# Designing a minibinder against a Cytophagales DUF2141 protein

A loop methionine, flexible and hydrophobic, is the most distinctive residue at this site on a DUF2141 domain-containing protein from Cytophagales. The binder is a helical miniprotein of 78 residues. All structures and binding changes here come from computational modelling, and none is measured.

Target: MKHAHLWLKTLLVVGSTSFLATQAQTVQLTITNLKSTDGQILVAVFKDQQGFKVEKPVSRHRFPKSSLTNGTLKVSLDLPPGTYGLALVDDANKNGKMDKNMLGIPKEGVAFSNFYLSGMSKPTFNDFKFEVKGAPLSLDCKMRNF

Starting binder: DAAAEADAEFDRVLERLIEIAVERDLSRIDVEATYEILRLFFIFEFPEEAERAGAGYFESKMRYLLREVRRRRRERRQ

Co-folded model of the target and the binder:
Amino acid sequence: MKHAHLWLKTLLVVGSTSFLATQAQTVQLTITNLKSTDGQILVAVFKDQQGFKVEKPVSRHRFPKSSLTNGTLKVSLDLPPGTYGLALVDDANKNGKMDKNMLGIPKEGVAFSNFYLSGMSKPTFNDFKFEVKGAPLSLDCKMRNF
Amino acid sequence: DAAAEADAEFDRVLERLIEIAVERDLSRIDVEATYEILRLFFIFEFPEEAERAGAGYFESKMRYLLREVRRRRRERRQ
Repeated sequence: MKHAHLWLKTLLVVGSTSFLATQAQTVQLTITNLKSTDGQILVAVFKDQQGFKVEKPVSRHRFPKSSLTNGTLKVSLDLPPGTYGLALVDDANKNGKMDKNMLGIPKEGVAFSNFYLSGMSKPTFNDFKFEVKGAPLSLDCKMRNF
Repeated sequence: DAAAEADAEFDRVLERLIEIAVERDLSRIDVEATYEILRLFFIFEFPEEAERAGAGYFESKMRYLLREVRRRRRERRQ
């Protein structure tokens, strides 16, 4: 009876934690300071400093810019509860490929979740991380253009 | 193989960035920000190769980029 009670408590804790951790929430991105409707926005999702440091995102997304209004684009993605950080690229050349985007380069824009790149060295994950909890949320992603 | 092709592709694009940075006299801030754009494109084009490469690979490429821009600027002044 004593050992059966311990097993029940252990199973409940594990089951509850796993179930809650998998339930996705809507994360709305408000991407600002966009210069044109041309091309697409590339979004990489990181979970921690190690993943950001070794360039191992947990997901990658592409969004069209056709709904851009006054330099602002709103898009969304779904993330389970947890800690995340987003890195964004304004792929104005519509290609997503390095060679074609680098030919005669002007400057591509880059943005991070809730953090404006002021032009120092590469930001740390702590600079742009955010928490997904049991509810939807909104993020500001201001594009640094060059 | 595929890893060698991804590395060669990244190096071609990196060489192009070095050339542009020297030609247009880009600031270090703009060079580093543009490099971050290249890294994100690499993740999108070569996801498995980026994962295997690790942080040391990208740090080495950044150091090389900055060194080459400085070196080629000195050579142009001479």

That methionine is the target's Met98. Replacements are always in the binder, and each mutant is built on and compared with the running best, initially the starting design.

## 1. Thr34→Asn

Thr34, in helix 2, has no steady target contact. With Asn, the predicted grip on the target is tighter, and this mutant becomes the running best. Asn34 rests against the target's Ile105, while binder Ile29 and Ala33 reach target Ser121, so the helix may be seated slightly differently.

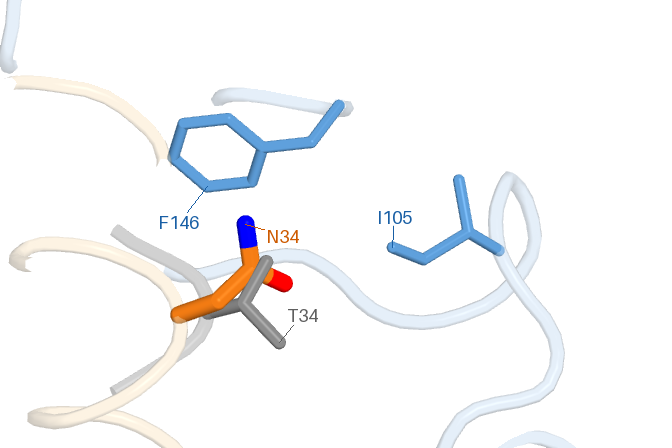
Thr34→Asn near target Ile105 and Phe146, with the old side chain gray, the new one orange and target residues blue. Dashes in these pictures mark polar contacts in a single prediction; the text goes by what most predictions agree on, which may be fewer bonds.

## 2. Phe10→Lys and Ile29→Leu

Phe10, in helix 1, lies against the target's Met98, and Ile29, in helix 2, against its Met120 and Ser121. Predicted affinity falls, so neither replacement is kept. Lys10 finds no steady partner, and Leu29 shifts to target Gly119 and Met120. Losing aromatic cover on Met98 could be the cost, but the two effects can't be separated.

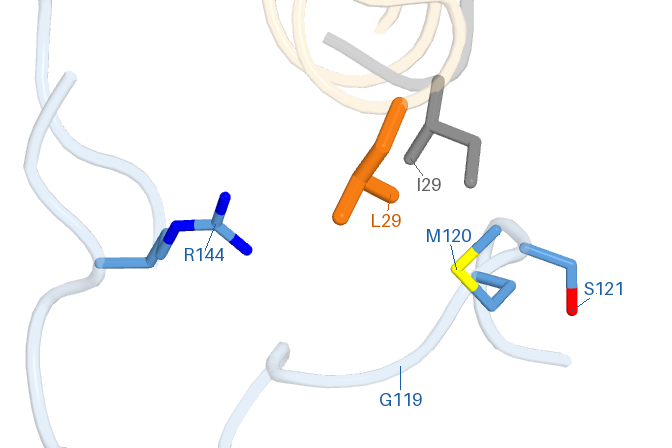
Ile29→Leu beside target Gly119, Met120 and Ser121.

## 3. Arg39→Tyr

Arg39, in helix 2, touches the target's Glu55 and hydrogen-bonds to its Lys53 backbone, with target Lys122 nearby. Tyr is predicted to make binding worse and is dropped. The ring still meets Glu55, but the hydrogen bond is gone. That bond and a positive charge beside Glu55 probably outweigh any repulsion from Lys122.

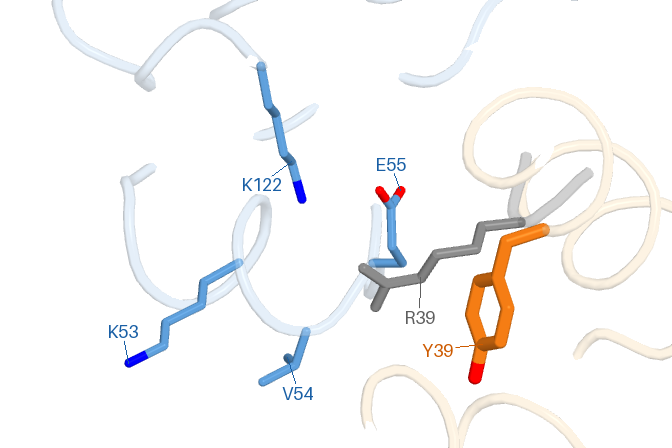
Arg39→Tyr with target Lys53, Glu55 and Lys122.

## 4. Leu17→Arg and Glu59→Trp

Neither Leu17 in helix 1 nor Glu59 in helix 4 steadily touches the target. The modelled complex suggests looser binding, and the running best stands. Arg17 hydrogen-bonds to the target's Met102 backbone and leans on Met102 and Pro106, while Trp59 makes no steady contact. These added contacts don't explain the loss.

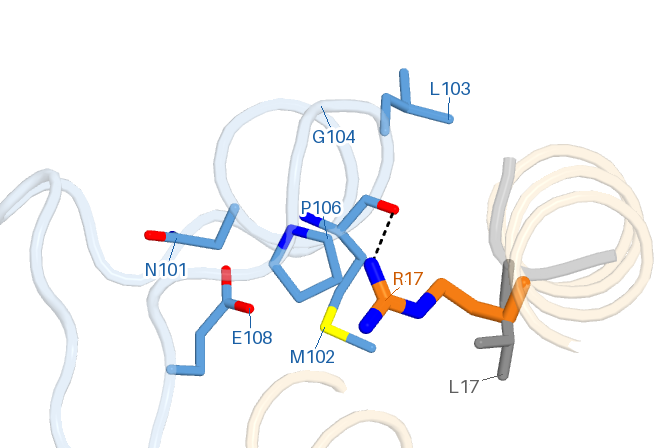
Leu17→Arg near target Met102 and Pro106.

## 5. Ile29→Met and Glu32→Leu

In helix 2, Ile29 sits on the target's Met120 and Ser121, and Glu32 hydrogen-bonds to that serine. This mutant should bind less avidly than the running best, so it is set aside. Met29 spreads over target Leu117, Gly119 and Met120, while Leu32 only grazes Met120. Both residues let go of Ser121, which may account for the decline.

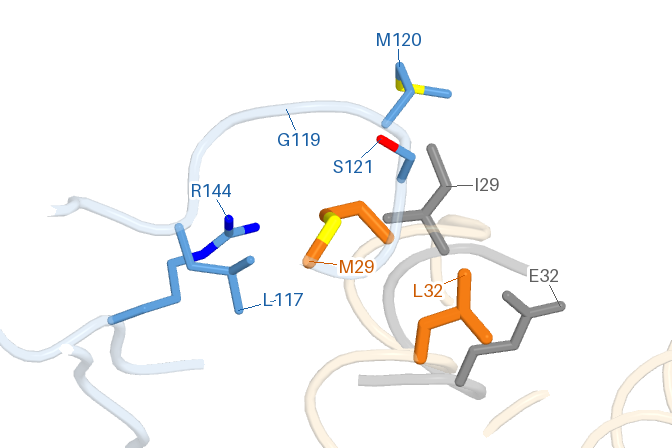
Ile29→Met and Glu32→Leu by target Leu117, Gly119, Met120 and Ser121.

## 6. Glu9→Leu and Glu36→Ile

Glu9, in helix 1, touches the target's Met98. Glu36, in helix 2, forms a salt bridge with target Lys122 but sits near the like-charged Glu55. The pair brings a predicted gain in affinity and is carried forward. Leu9 covers target Met98 and Asp99, and Ile36 settles against Phe112 and Pro123. Hydrophobic packing and less acid near target carboxylates plausibly repay the lost salt bridge, though neither replacement is tested alone.

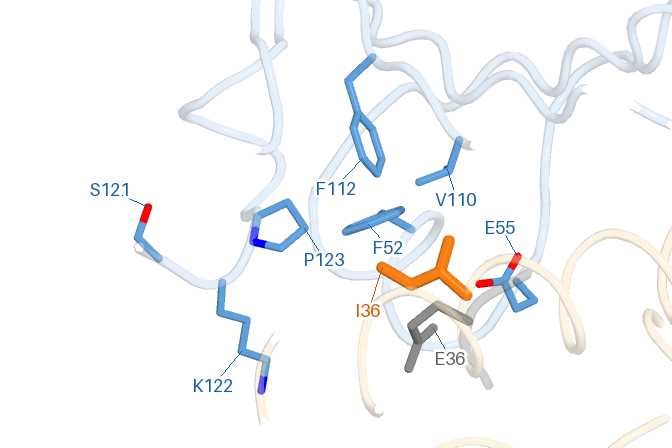
Glu36→Ile among target Glu55, Phe112, Lys122 and Pro123.

## 7. Ala33→Tyr

Ala33, in helix 2, touches the target's Phe146. With Tyr, the computed grip is about the same, so Ala stays. Tyr33 also reaches target Leu117, Gly119, Ser121 and Arg144, hydrogen-bonding to the Gly119 and Ser121 backbones. Binder Ile36 loses target Phe112, however, which may cancel the benefit.

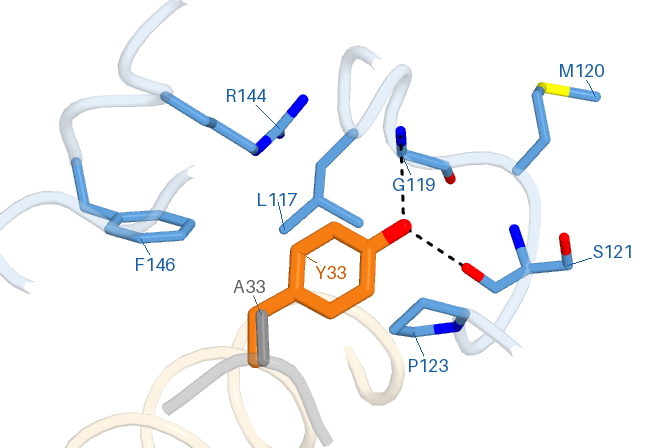
Ala33→Tyr with target Leu117, Gly119, Ser121, Arg144 and Phe146.

## 8. Ile20→Ala and Phe44→Ile

Ile20, in helix 1, contacts the target's Pro106. Phe44, in helix 2, lies across the target's strand residues Leu42, Val43, Arg60 and Arg62. Modelled affinity drops, and both replacements are discarded. Ala20 loses its contact. Ile44 meets target Leu42, Ala44 and Arg60 and makes a backbone hydrogen bond to Arg62, but offers no flat ring to the arginines. Either loss of packing could be responsible.

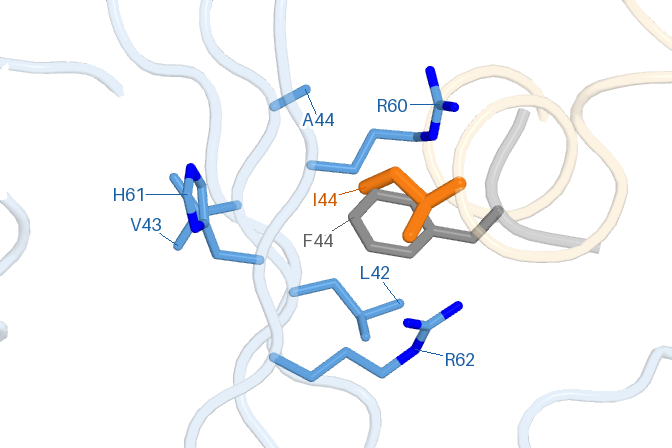
Phe44→Ile against target Leu42, Ala44, Arg60 and Arg62.

## 9. Val13→Lys and Phe41→Leu

Val13, in helix 1, touches the target's Met98 and Met102. Phe41, in helix 2, is surrounded by target Leu42, Val89, Asp91, Gly96, Met98, Asn101 and Glu108. The prediction is better binding, making this the running best. Lys13 lies along Met98 and hydrogen-bonds to its backbone, while Leu41 keeps only Asp91, Met98 and Glu108. The new bond may help, or the smaller side chain may fit this partly polar pocket more comfortably.

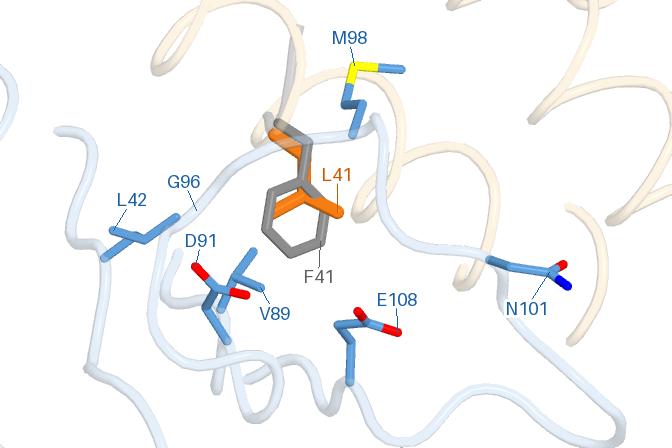
Phe41→Leu near target Val89, Asp91, Met98 and Glu108.

## 10. Arg16→Tyr and Phe44→Gln

Arg16, in helix 1, only brushes the target's Met102 and Leu103. Phe44 covers target Leu42, Val43, Arg60 and Arg62, with a backbone hydrogen bond to Arg62. The model suggests far looser binding, and the pair is rejected. The mutant can't be placed reliably, so its contacts are unknown. Losing the ring is my main suspect, as in mutant 8, but Tyr16 may contribute.

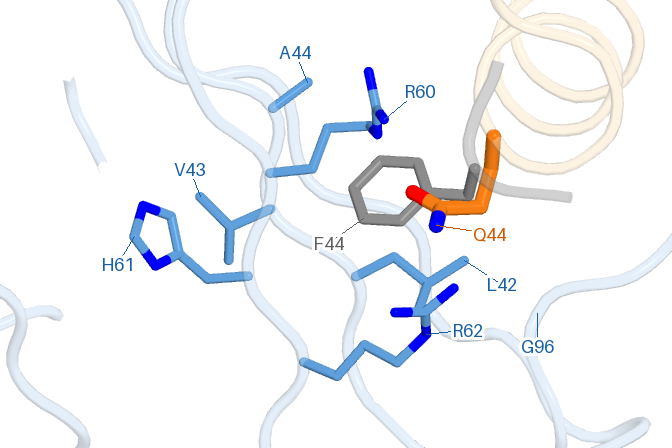
Phe44→Gln with target Leu42, Val43, Arg60 and Arg62.

## 11. Arg39→Tyr and Leu40→Met

Arg39 now forms a salt bridge with the target's Glu55, and Leu40 rests on its strand residues Ala87 and Val89. This mutant should bind about as avidly as the running best, which stays. Tyr39 hydrogen-bonds to Glu55, and Met40 extends to target Ala44 and Leu88 as well. Met may offset the cost of Tyr seen in mutant 3, although the background has changed too.

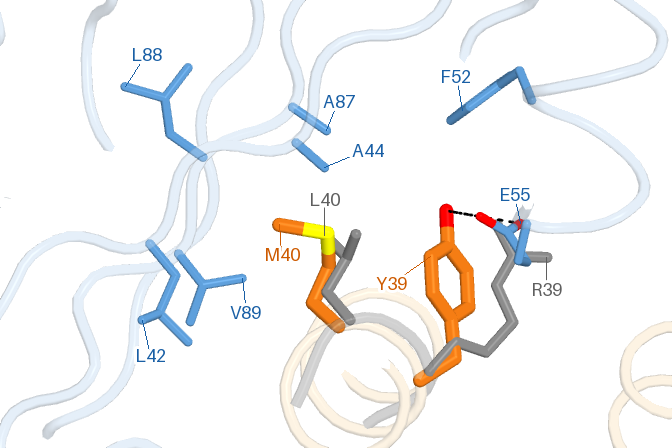
Leu40→Met and Arg39→Tyr with target Ala44, Glu55, Ala87, Leu88 and Val89.

## 12. Phe10→Met and Phe58→Met

Phe10 now just skims the target's Met98, and Phe58, in helix 4, touches its Glu55. Predicted affinity is on a par with the running best, and neither replacement is adopted. Met10 has no steady contact, while Met58 keeps Glu55. Neither position seems to need a ring in this design.

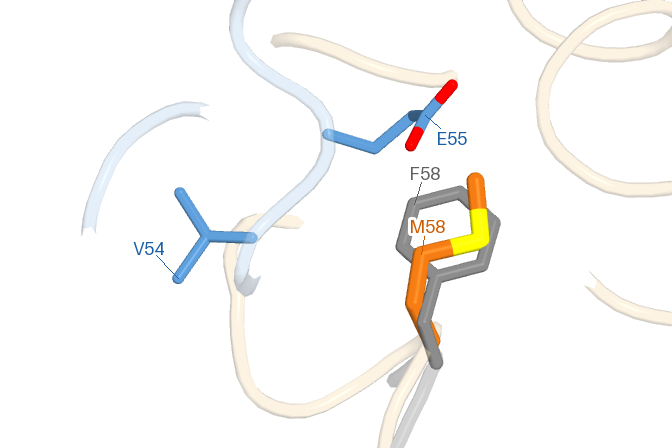
Phe58→Met beside target Val54 and Glu55.

## 13. Arg16→Glu

Arg16 has only glancing contact with the target's Met102 and Leu103. With Glu, the predicted grip is essentially unchanged, so Arg remains. Glu16 brushes the same residues and target Asn101. Tolerating a charge reversal suggests that this position is peripheral.

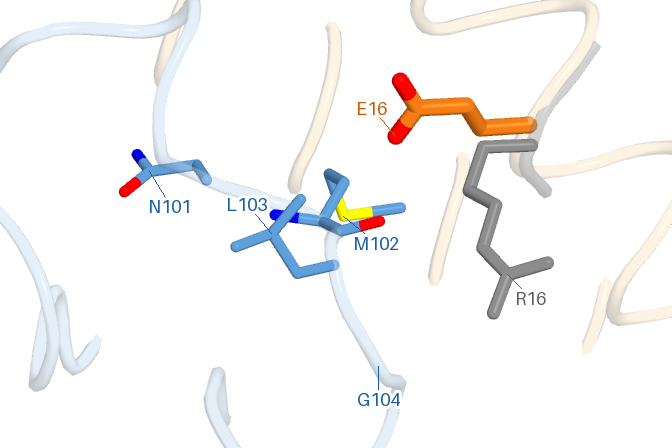
Arg16→Glu near target Asn101, Met102 and Leu103.

## 14. Asn34→Thr

Asn34 now lies against the target's Phe146. Restoring Thr lowers computed affinity, so Asn is retained. Thr34 touches Phe146 too, so local contacts don't explain the difference, though binder Ile43 loses target Arg60 and binder Glu51 loses its salt bridge to target Lys56. The preference agrees with mutant 1.

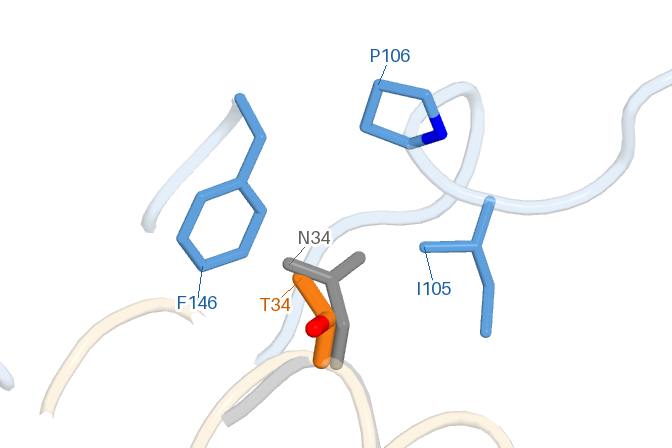
Asn34→Thr with target Ile105, Pro106 and Phe146.

## 15. Leu9→Lys and Lys13→Asp

Leu9 covers the target's Met98 and Asp99, and Lys13 hydrogen-bonds to the Met98 backbone. Binding is predicted to be about the same, and the running best stands. Both new residues leave Met98: Lys9 grazes target Asn101 and Leu103, and Asp13 rests on Leu103. This tolerance hints, without proving it, that Ile36 and Leu41 matter more in mutants 6 and 9.

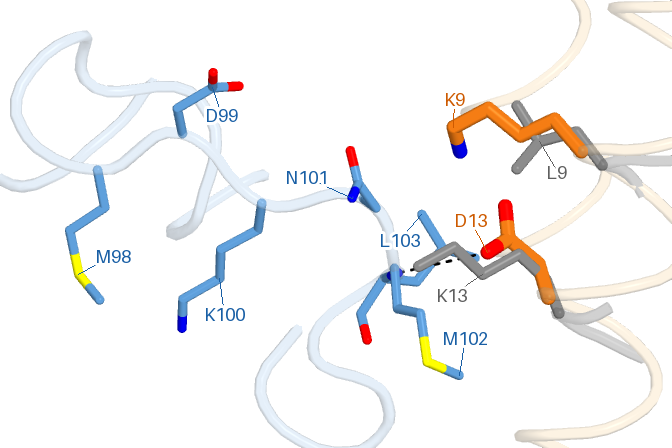
Lys13→Asp and Leu9→Lys along the target loop from Met98 to Leu103.

## 16. Arg39→Tyr and Leu40→Lys

Arg39 pairs with the target's Glu55, and Leu40 sits on its Ala87 and Val89. The modelling points to much looser binding, so the pair is dropped. No trustworthy binding arrangement emerges. This mutant differs from mutant 11 only in having Lys rather than Met at position 40, so burying a charge on that hydrophobic patch is the likely problem.

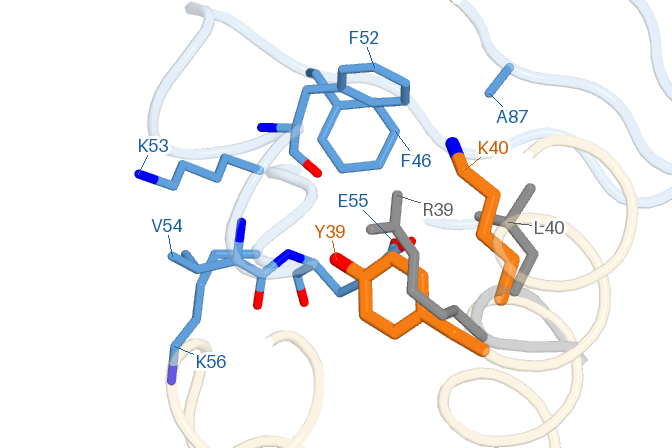
Leu40→Lys and Arg39→Tyr laid onto the earlier design's pose, near target Phe52, Glu55 and Ala87.

## 17. Phe10→Tyr and Ala33→Phe

Phe10 lightly touches the target's Met98, and Ala33 meets its Phe146. This mutant should bind far less avidly, and it is not kept. Tyr10 rests on Met98, while Phe33 contacts target Leu117, Gly119, Ser121, Pro123 and Phe146. Bulk at position 33 can't be the whole explanation, since Tyr is tolerated there. Phe may pay for lacking Tyr's hydrogen bonds, or Tyr10 may be at fault.

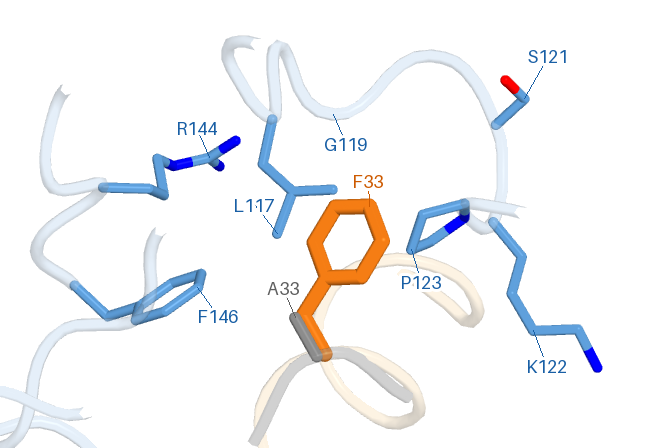
Ala33→Phe among target Leu117, Gly119, Ser121, Pro123 and Phe146.

## What this target wants from a binder

The overall best is mutant 9, carrying Glu9→Leu, Val13→Lys, Thr34→Asn, Glu36→Ile and Phe41→Leu. It is predicted to bind far better than the starting design, with a confidently modelled interface.

Final binder: DAAAEADALFDRKLERLIEIAVERDLSRIDVEANYIILRLLFIFEFPEEAERAGAGYFESKMRYLLREVRRRRRERRQ

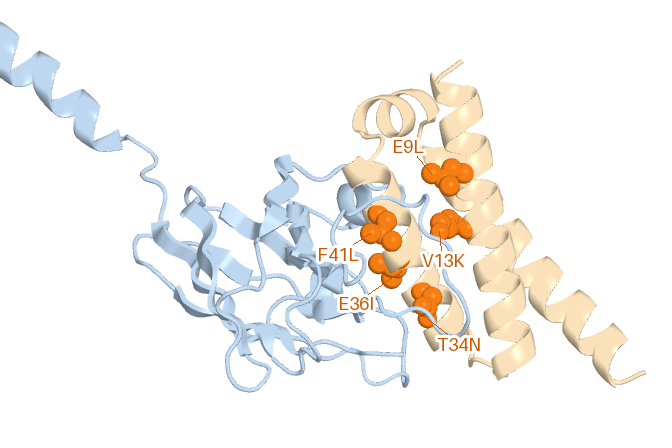
The final complex, with the target pale blue, the binder pale orange and side chains that differ from the start as orange spheres.

Helix 2 carries most of the interface. The predictions favor a hydrophobic binder residue at 40, Leu or possibly Met, on target Ala87 and Val89, and Asn over Thr at 34. With less certainty, because the evidence comes from paired replacements, they favor Ile36 against target Phe112 and Pro123, Leu41 beside target Met98, and Phe44 across the target's strands.

Binder Leu38, Phe42 and Phe46 add hydrophobic cover on Met98, though they are never varied. Around the edge, binder Asp30, Arg39 and Glu51 pair with target Arg144, Glu55 and Lys56 respectively, and only Arg39 is tested. Binder positions 9, 13, 16 and 58 look fairly permissive, and Ala suffices at 33.

The predictions argue against Lys at 40, Tyr alone at 39, and Tyr10 combined with Phe33, and they suggest caution about removing the ring at 44. Extra contacts alone are a poor guide, since several mutants add them with no predicted gain.